# Mutating a minibinder against a Stentor ubiquitin-domain protein

The target is a UBL3-like ubiquitin domain-containing protein from Stentor coeruleus.

Target sequence: MISLNFIFPNTDQRIVKKYKSTDKIYQIKESLLSNLPSNINKNTIDYMRFFSMGKELSDSKTLSAYPLPDPSHPMPIHVHLLYLQTARVTPMCCDLCYIL

Starting binder: PSMLLKMVKSFYRDVKRKPLDAPSPIYFGEEVIDYLQYVRVSKRDLRRMLKIFKKLLRYVKRKRMREAVRMMRRAIRAIRAKIAQ

Computed backbone of the complex, before any changes:
């Protein structure tokens, strides 16, 4: 079991959870979506990007693909949230709408 | 050389070779600061990390990335404090 320290950049909130080294990044993202901090609305999220130690973690890889400077320290993961853009300005049929 | 130094070198190399994702230096800097509280790193390696973070600071200043500038300064302070211990 590997401890992950999920860091949400917009808040001081951190969540620590344990996962298997064989768990794939997409599985961990699904797990985190079910356990988000209460101030983050799951329904507004399009997808997540995980960043750790200068790399973006690939959905298809396992945790074991990402070495740590110290295995006894929880792996830091910055959770970069990308939100659904259903209400964002769209260029409907107006040339002036492209000014964004 | 320590694994932490190797990761710092790798990040700097990547920054020079490809467009920087805007949040990456901020997240990386914070993660390095956290590891410095936990991982033993020789003073020689800390000085090498310091040189790299000074280069990163110049880079993010040139790119006008205000939050990244603040984070690179925080990382530099943390490394200097570790050297002084």
């Amino acid at each position: 079991m590997i401890s992950l320290n999920f860091i949400f950049p917009n808040t001081d909130q951190r969540i620590v959870k344990k996962y298997k080294s064989t768990d794939k990044i997409y599985q961990i993202k699904e797990s985190l979506l079910s356990n988000l901090p209460s101030n983050i609305n799951k329904n507004t999220i399009d997808y997540m990007r995980f960043f750790s130690m200068g790399k973006e973690l690939s959905d298809s890889k396992t945790l074991s693909a990402y070495p740590l400077p110290d295995p006894s320290h929880p792996m830091p993961i910055h959770v970069h949230l990308l939100y659904l853009q259903t209400a964002r300005v769209t260029p409907m049929c107006c040339d002036l709408c492209y000014i964004l | 050389p320590s694994m932490l130094l190797k990761m710092v070198k790798s990040f700097y190399r990547d920054v020079k070779r490809k467009p920087l994702d805007a949040p990456s230096p901020i997240y990386f800097g914070e993660e390095v600061i956290d590891y410095l509280q936990y991982v033993r790193v020789s003073k020689r390696d800390l000085r090498r990390m310091l040189k790299i973070f000074k280069k990163l600071l110049r880079y993010v200043k040139r790119k006008r990335m205000r939050e990244a500038v603040r984070m690179m300064r925080r990382a530099i302070r943390a490394i200097r404090a570790k050297i002084a211990q």

Every structure and outcome here comes from computational prediction, not from experimental measurement.

## Round 1: tyrosine 27 to glutamine, glutamate 30 to lysine

Both mutations sit on the binder's second helix. Tyr27 rests on the target's Pro9, Phe51 and His78 and hydrogen-bonds to its His80, while Glu30 pairs with target Arg14 and bonds to His78. Predicted binding is sharply reduced, and no reliable complex emerges. Losing the ring or placing a positive charge near Arg14 could be responsible.

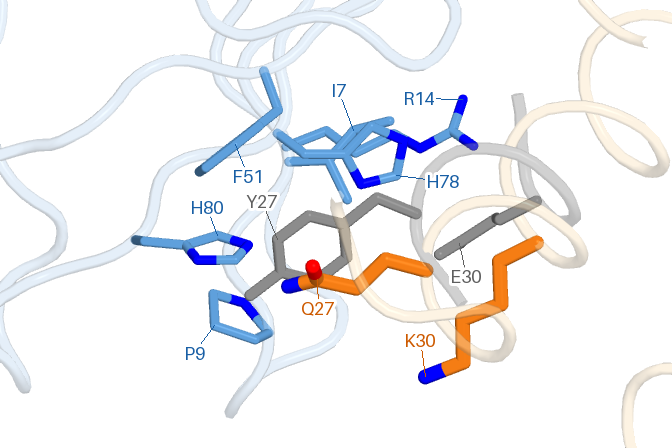
Tyrosine 27 to glutamine and glutamate 30 to lysine near target Arg14, Phe51 and His78, with old side chains gray, new ones orange and target residues blue. Dashes in these pictures mark polar contacts in a single prediction; the text follows the consensus of the predictions, so the two can differ.

## Round 2: leucine 4 to isoleucine, methionine 7 to threonine, aspartate 21 to tyrosine, tyrosine 38 to tryptophan

On the binder's first helix, Leu4 and Met7 touch target Pro69, with Met7 also reaching Met53 and Leu68. The binder's loop residue Asp21 pairs with target Arg49, and its Tyr38 meets His73. Predicted binding is greatly reduced, leaving the pose uncertain. Threonine may be too short for methionine's hydrophobic patch, and tyrosine cannot form aspartate's salt bridge.

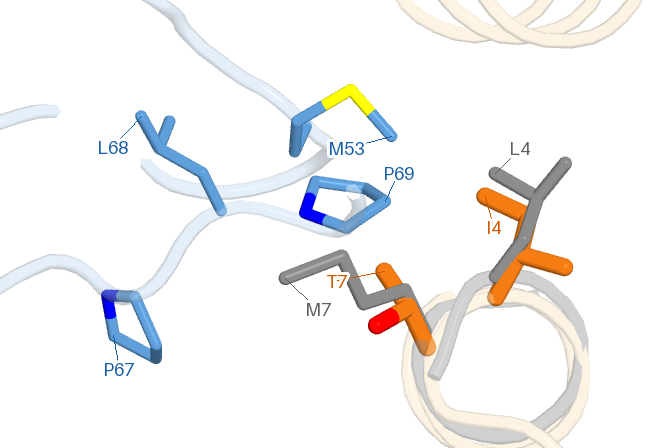
Methionine 7 to threonine and leucine 4 to isoleucine, overlaid on the earlier pose near target Met53 and Pro69.

## Round 3: tyrosine 27 to serine, phenylalanine 28 to histidine, tyrosine 35 to leucine, valine 39 to threonine

Alongside Tyr27, binder Phe28 covers target Met53 and Gly54, Tyr35 spans Met53, Pro69, His73 and Pro76, and Val39 touches Asp70. Predicted binding is much reduced, with no dependable placement. Together the mutations probably remove too much nonpolar surface.

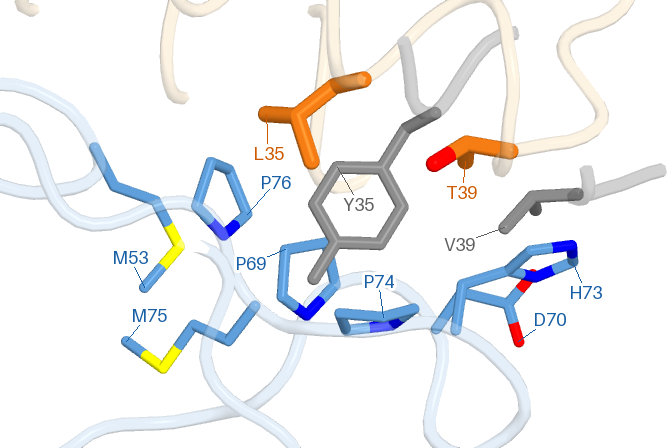
Tyrosine 35 to leucine and valine 39 to threonine near target Met53, Pro69 and Asp70.

## Round 4: methionine 7 to tyrosine, glutamate 31 to leucine

Like Met7, binder Glu31 touches target Met53. It also lies against Ser52 and Pro76 and hydrogen-bonds to the Met53 backbone and His78. Predicted binding is heavily reduced and the docking is unclear. Leucine's side chain cannot make either bond, and tyrosine may crowd methionine's site.

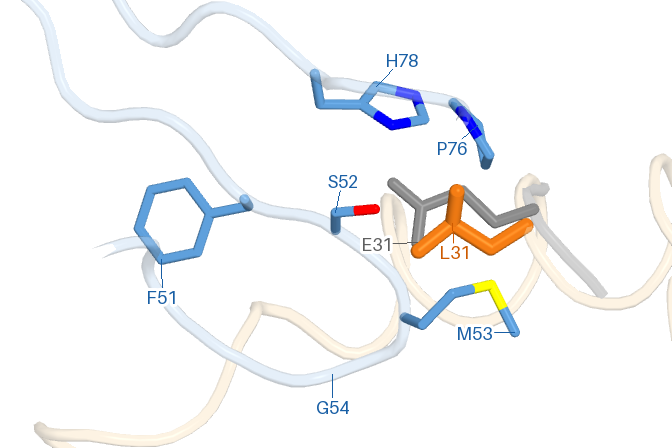
Glutamate 31 to leucine, overlaid on the earlier pose near target Met53 and His78.

## Round 5: aspartate 21 to proline, glutamate 31 to arginine

Binder Asp21 holds target Arg49, and Glu31 supplies its hydrogen bonds. The result is greatly reduced predicted binding. Pro21 now touches target Phe51, and Arg31 lies against Ile7, Met53, Pro76 and His78. This packing apparently cannot replace the polar links lost at both positions, along with binder Glu30's bridge to Arg14.

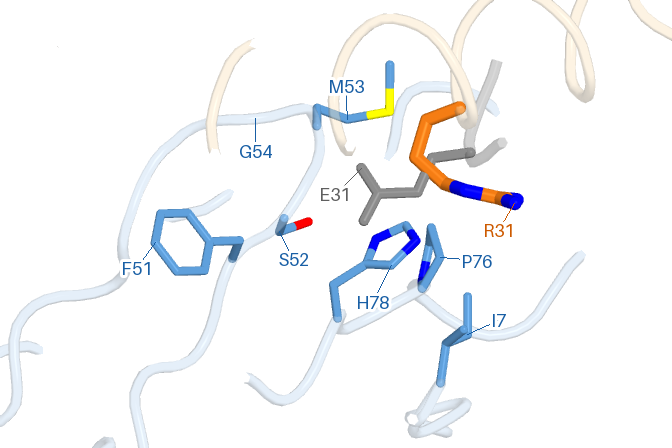
Glutamate 31 to arginine near target Ile7, Met53 and His78.

## Round 6: proline 23 to alanine, glutamate 31 to proline

Binder Pro23 only grazes target His80, whereas Glu31 bonds to Met53 and His78. Again predicted binding is sharply reduced. Ala23 brushes target Phe51, and Pro31 keeps most of the packing without the hydrogen bonds. A proline within the helix may also distort it.

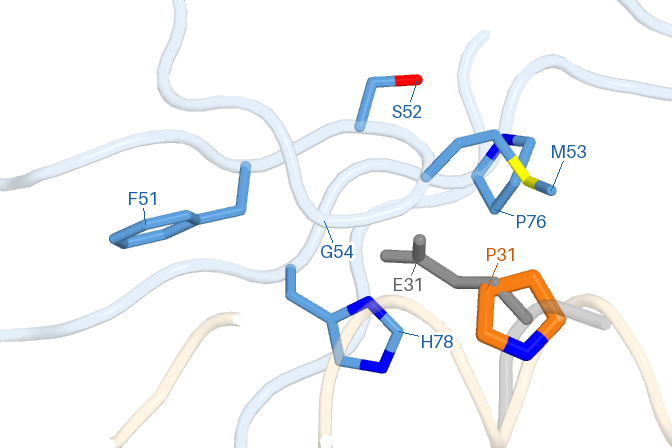
Glutamate 31 to proline near target Met53, Pro76 and His78.

## Round 7: glutamate 31 to lysine, valine 32 to methionine

Binder Val32, next to Glu31, makes only glancing contact with target Met53. The pair leaves predicted binding much reduced and the complex unresolved. Lysine's charged amine cannot accept hydrogen bonds as glutamate does, which is a plausible cause.

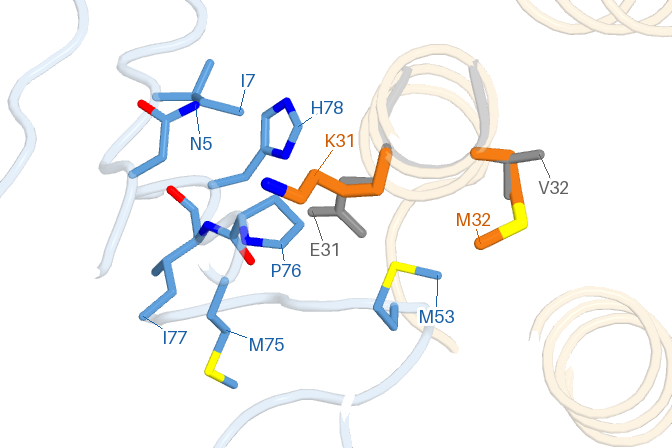
Glutamate 31 to lysine and valine 32 to methionine, overlaid on the earlier pose near target Met53 and His78.

## Round 8: phenylalanine 28 to leucine, glutamate 67 to arginine

Binder Phe28 lies over target Met53 and Gly54, while Glu67, on the fourth helix, has no lasting target contact. Predicted binding is improved, and both mutations carry forward in the best design so far.

Leu28 keeps Met53, and Arg67 remains out of contact. Binder Leu4 gains target Met53, Ser10 bonds to Lys55 and Ser24 meets Phe51, although Glu30 loses Arg14. The smaller leucine may let the helices settle around Met53, but a contribution from Arg67 cannot be excluded.

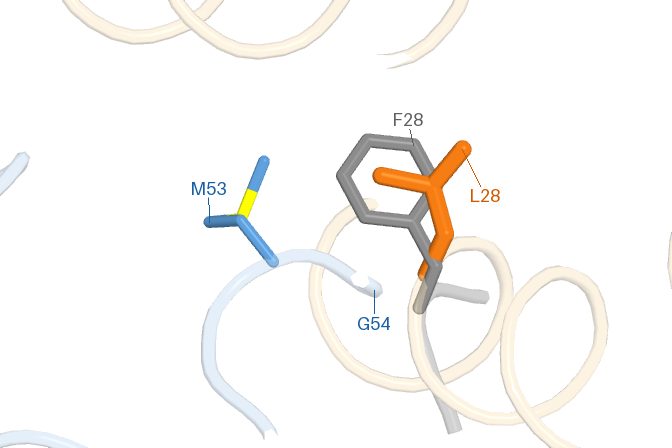
Phenylalanine 28 to leucine beside target Met53 and Gly54.

## Round 9: methionine 7 to lysine, tyrosine 27 to arginine, glutamate 31 to alanine, tyrosine 38 to arginine

Binder Met7 now touches target Met53, Pro67 and Pro69, and Tyr38 meets Asp70 and His73. Tyr27 and Glu31 both contact target His78. Predicted binding is severely reduced, without a trustworthy pose. Charges replace packing residues while alanine removes hydrogen bonds, and either could account for this.

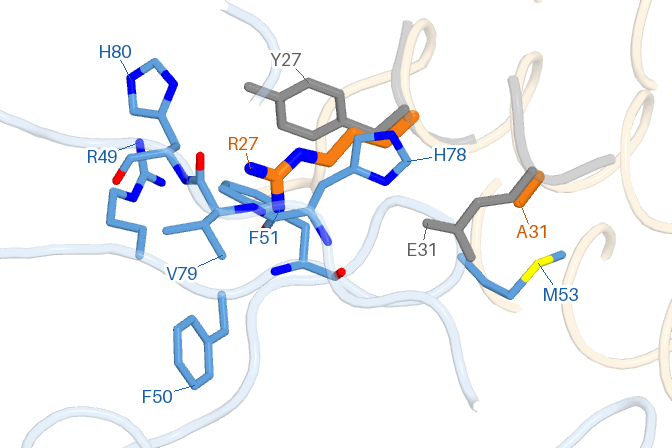
Tyrosine 27 to arginine and glutamate 31 to alanine, overlaid on the earlier pose near target Phe51 and His78.

## Round 10: leucine 4 to phenylalanine, methionine 7 to leucine, tyrosine 27 to alanine, glutamate 31 to tyrosine

Binder Leu4, Met7 and Glu31 all meet target Met53, and Tyr27 covers Phe51. Predicted binding is far reduced, and the binder finds no convincing position. Added rings may crowd Met53 while alanine leaves Phe51 uncovered.

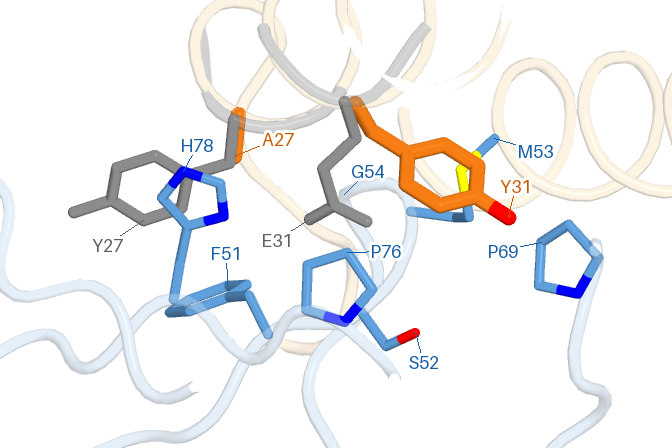
Glutamate 31 to tyrosine and tyrosine 27 to alanine, overlaid on the earlier pose near target Phe51 and Met53.

## Round 11: glutamate 31 to glutamine, tyrosine 38 to lysine

Binder Glu31 bonds to target Met53 and His78, and Tyr38 rests against Asp70 and His73. Predicted binding is reduced, though less than with the earlier replacements of Glu31. Gln31 preserves the packing and hydrogen bonds, which probably limits the damage, while Lys38 keeps only His73. The cost could come from the missing charge at 31 or the missing ring at 38.

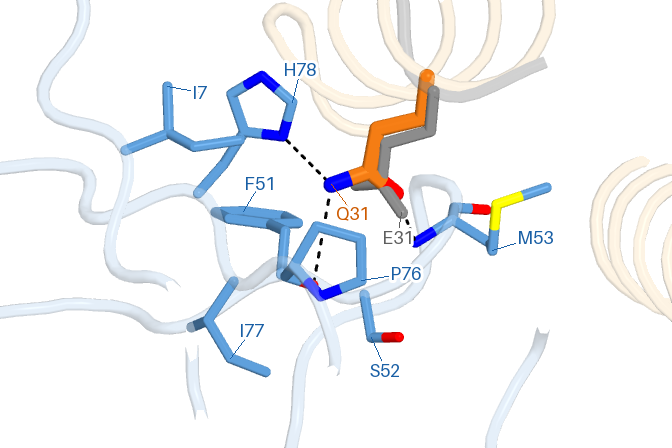
Glutamate 31 to glutamine near target Met53, Pro76 and His78.

## Round 12: alanine 22 to glutamate, glutamate 30 to lysine, aspartate 34 to glutamate, valine 39 to leucine

Binder Ala22 and Asp34 have no persistent partner at this stage, Glu30 bonds to target His78, and Val39 touches Asp70. With these mutations predicted binding is improved, and all four join the best design so far.

Glu34 forms a salt bridge with target Arg14, perhaps helped by its longer reach. Lys30 lies against His78, Leu39 keeps Asp70, and Glu22 stays free. Binder Ser24 also gains a bond to the target's Gly54 backbone. No single mutation can take the credit, but tolerance of Lys30 here points toward the loss of Tyr27 as the problem in round 1.

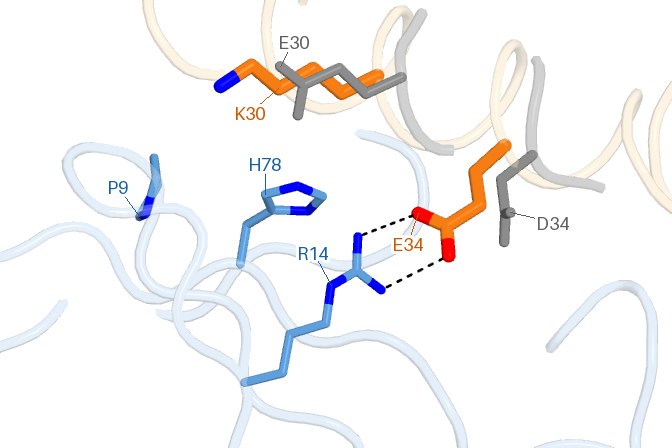
Glutamate 30 to lysine and aspartate 34 to glutamate near target Arg14 and His78.

## Round 13: proline 23 to asparagine, tyrosine 27 to leucine

Binder Pro23 and Tyr27 now both lie against target Phe51 and His80. Predicted binding is strongly reduced. Asn23 merely skims His80, and Leu27 keeps Phe51 and His78 but loses Pro9 and His80. Binder Asp21's salt bridge and Glu31's bond to His78 also vanish, suggesting that this corner supports its neighbors.

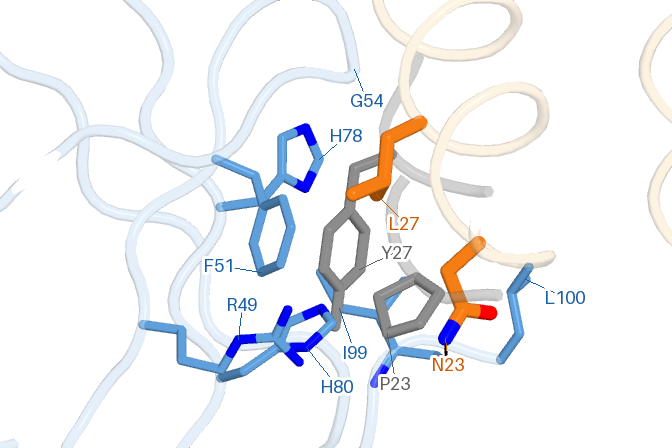
Tyrosine 27 to leucine and proline 23 to asparagine near target Phe51, His78 and His80.

## Round 14: methionine 3 to lysine, serine 10 to glutamine, aspartate 21 to threonine, leucine 39 to tyrosine

Binder Met3 touches target Pro69, Ser10 bonds to Lys55, Asp21 pairs with Arg49, and Leu39 meets Asp70. These changes leave predicted binding greatly reduced. Thr21 and Tyr39 hydrogen-bond to target Arg49 and His73 respectively, but Lys3 hardly reaches Pro69 and Gln10 loses its partner. Binder Leu4 and Met7 shed contacts too, so the first helix's grip probably loosens.

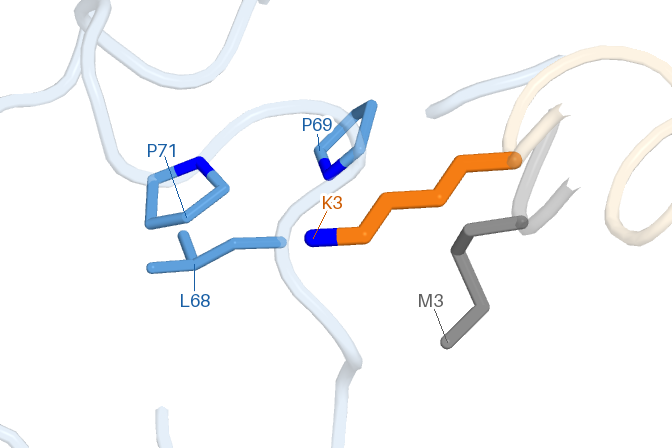
Methionine 3 to lysine near target Pro69 and Pro71.

## Round 15: phenylalanine 11 to tryptophan, aspartate 14 to serine, tyrosine 35 to asparagine, tyrosine 38 to phenylalanine

Binder Phe11 covers target Gly54, Asp14 pairs with Lys55, Tyr35 spans Met53, Pro69 and Pro76, and Tyr38 meets Asp70 and His73. Predicted binding is drastically reduced, with no credible pose. Losing the ring at 35 and the charge at 14 are plausible causes.

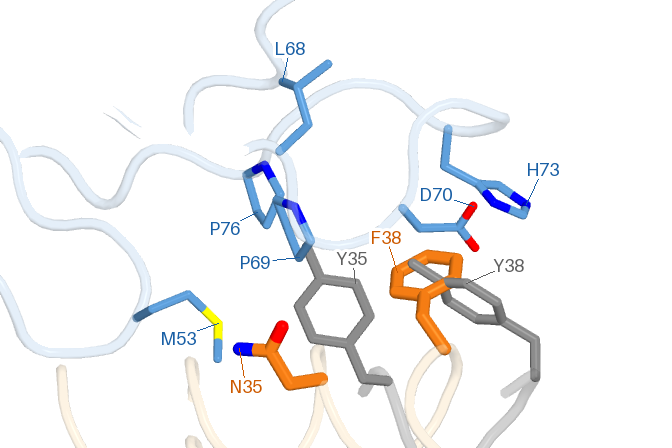
Tyrosine 35 to asparagine and tyrosine 38 to phenylalanine near target Met53, Pro69 and His73.

## Round 16: aspartate 21 to glutamine, tyrosine 27 to histidine, glutamate 31 to glycine, leucine 39 to isoleucine

Binder Asp21 and Leu39 meet target Arg49 and Asp70, flanking the contacts of Tyr27 and Glu31 around His78. Predicted binding is much reduced. Gln21 hydrogen-bonds to Arg49, Ile39 keeps Asp70, and His27 retains the His80 bond but loses Pro9. Gly31 gives up nearly all contact and may destabilize the helix, making it a likely contributor.

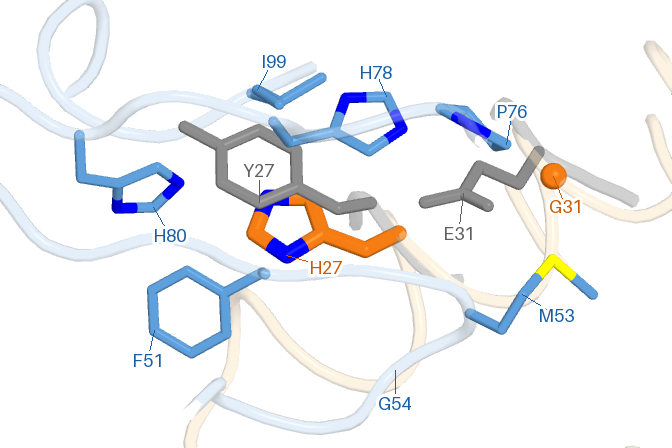
Tyrosine 27 to histidine and glutamate 31 to glycine near target Phe51, Met53 and His80.

## Round 17: aspartate 14 to glutamate, tyrosine 27 to histidine

Binder Asp14 pairs with target Lys55, while Tyr27 reaches from Pro9 to His80. Predicted binding is sharply reduced. Glu14 preserves the salt bridge, but His27 touches only Phe51 and His78, and binder Glu31 loses its bond to His78. The smaller ring is therefore the likelier cause.

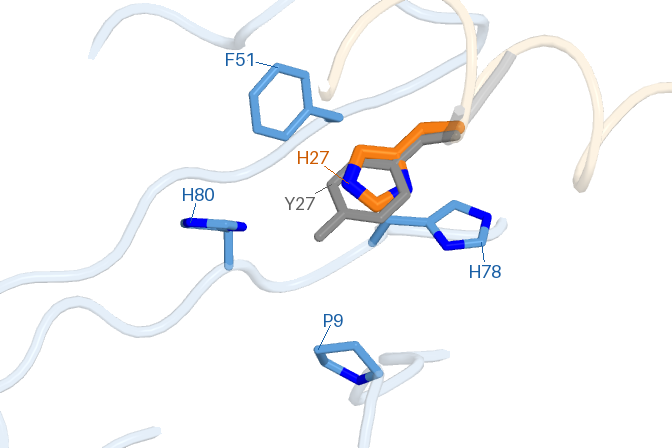
Tyrosine 27 to histidine near target Pro9, Phe51, His78 and His80.

## The resulting design

The best design overall comes from round 12 and includes the round 8 mutations. Its interface is confidently modelled, and predicted binding is greatly improved over the start.

Final binder: PSMLLKMVKSFYRDVKRKPLDEPSPIYLGKEVIEYLQYLRVSKRDLRRMLKIFKKLLRYVKRKRMRRAVRMMRRAIRAIRAKIAQ

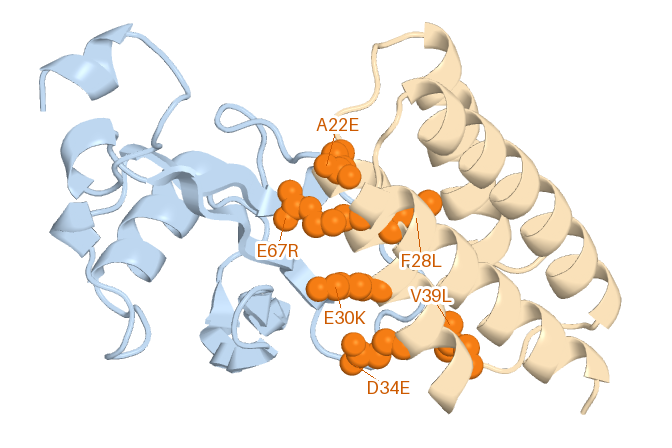
The final complex, with the target pale blue, the binder pale orange and side chains that differ from the start as orange spheres.

## What this target wants

The predictions favor tyrosine at binder position 27, covering target Pro9, Phe51 and His78 and bonding to His80. They also favor glutamate at 31, bonding to the target's Met53 backbone and His78. Every variant replacing either has reduced predicted binding, although each carries other mutations too.

Around target Met53 and Pro69, the favored design places hydrophobic side chains: binder Met3, Leu4, Met7, Leu28 and Tyr35. Its Phe11 covers target Gly54, Pro23 meets Phe51, and Tyr38 and Leu39 rest against Asp70. Acidic residues at binder positions 14, 21 and 34 pair with target Lys55, Arg49 and Arg14 respectively, while Ser10 and Ser24 add hydrogen bonds.

The predictions argue against shrinking the rings at 27 and 35, putting polar or charged residues in the first helix's hydrophobic patch, or losing the hydrogen-bond acceptor at 31. They leave more room for change at 28, 30, 34 and 39, provided those central contacts survive.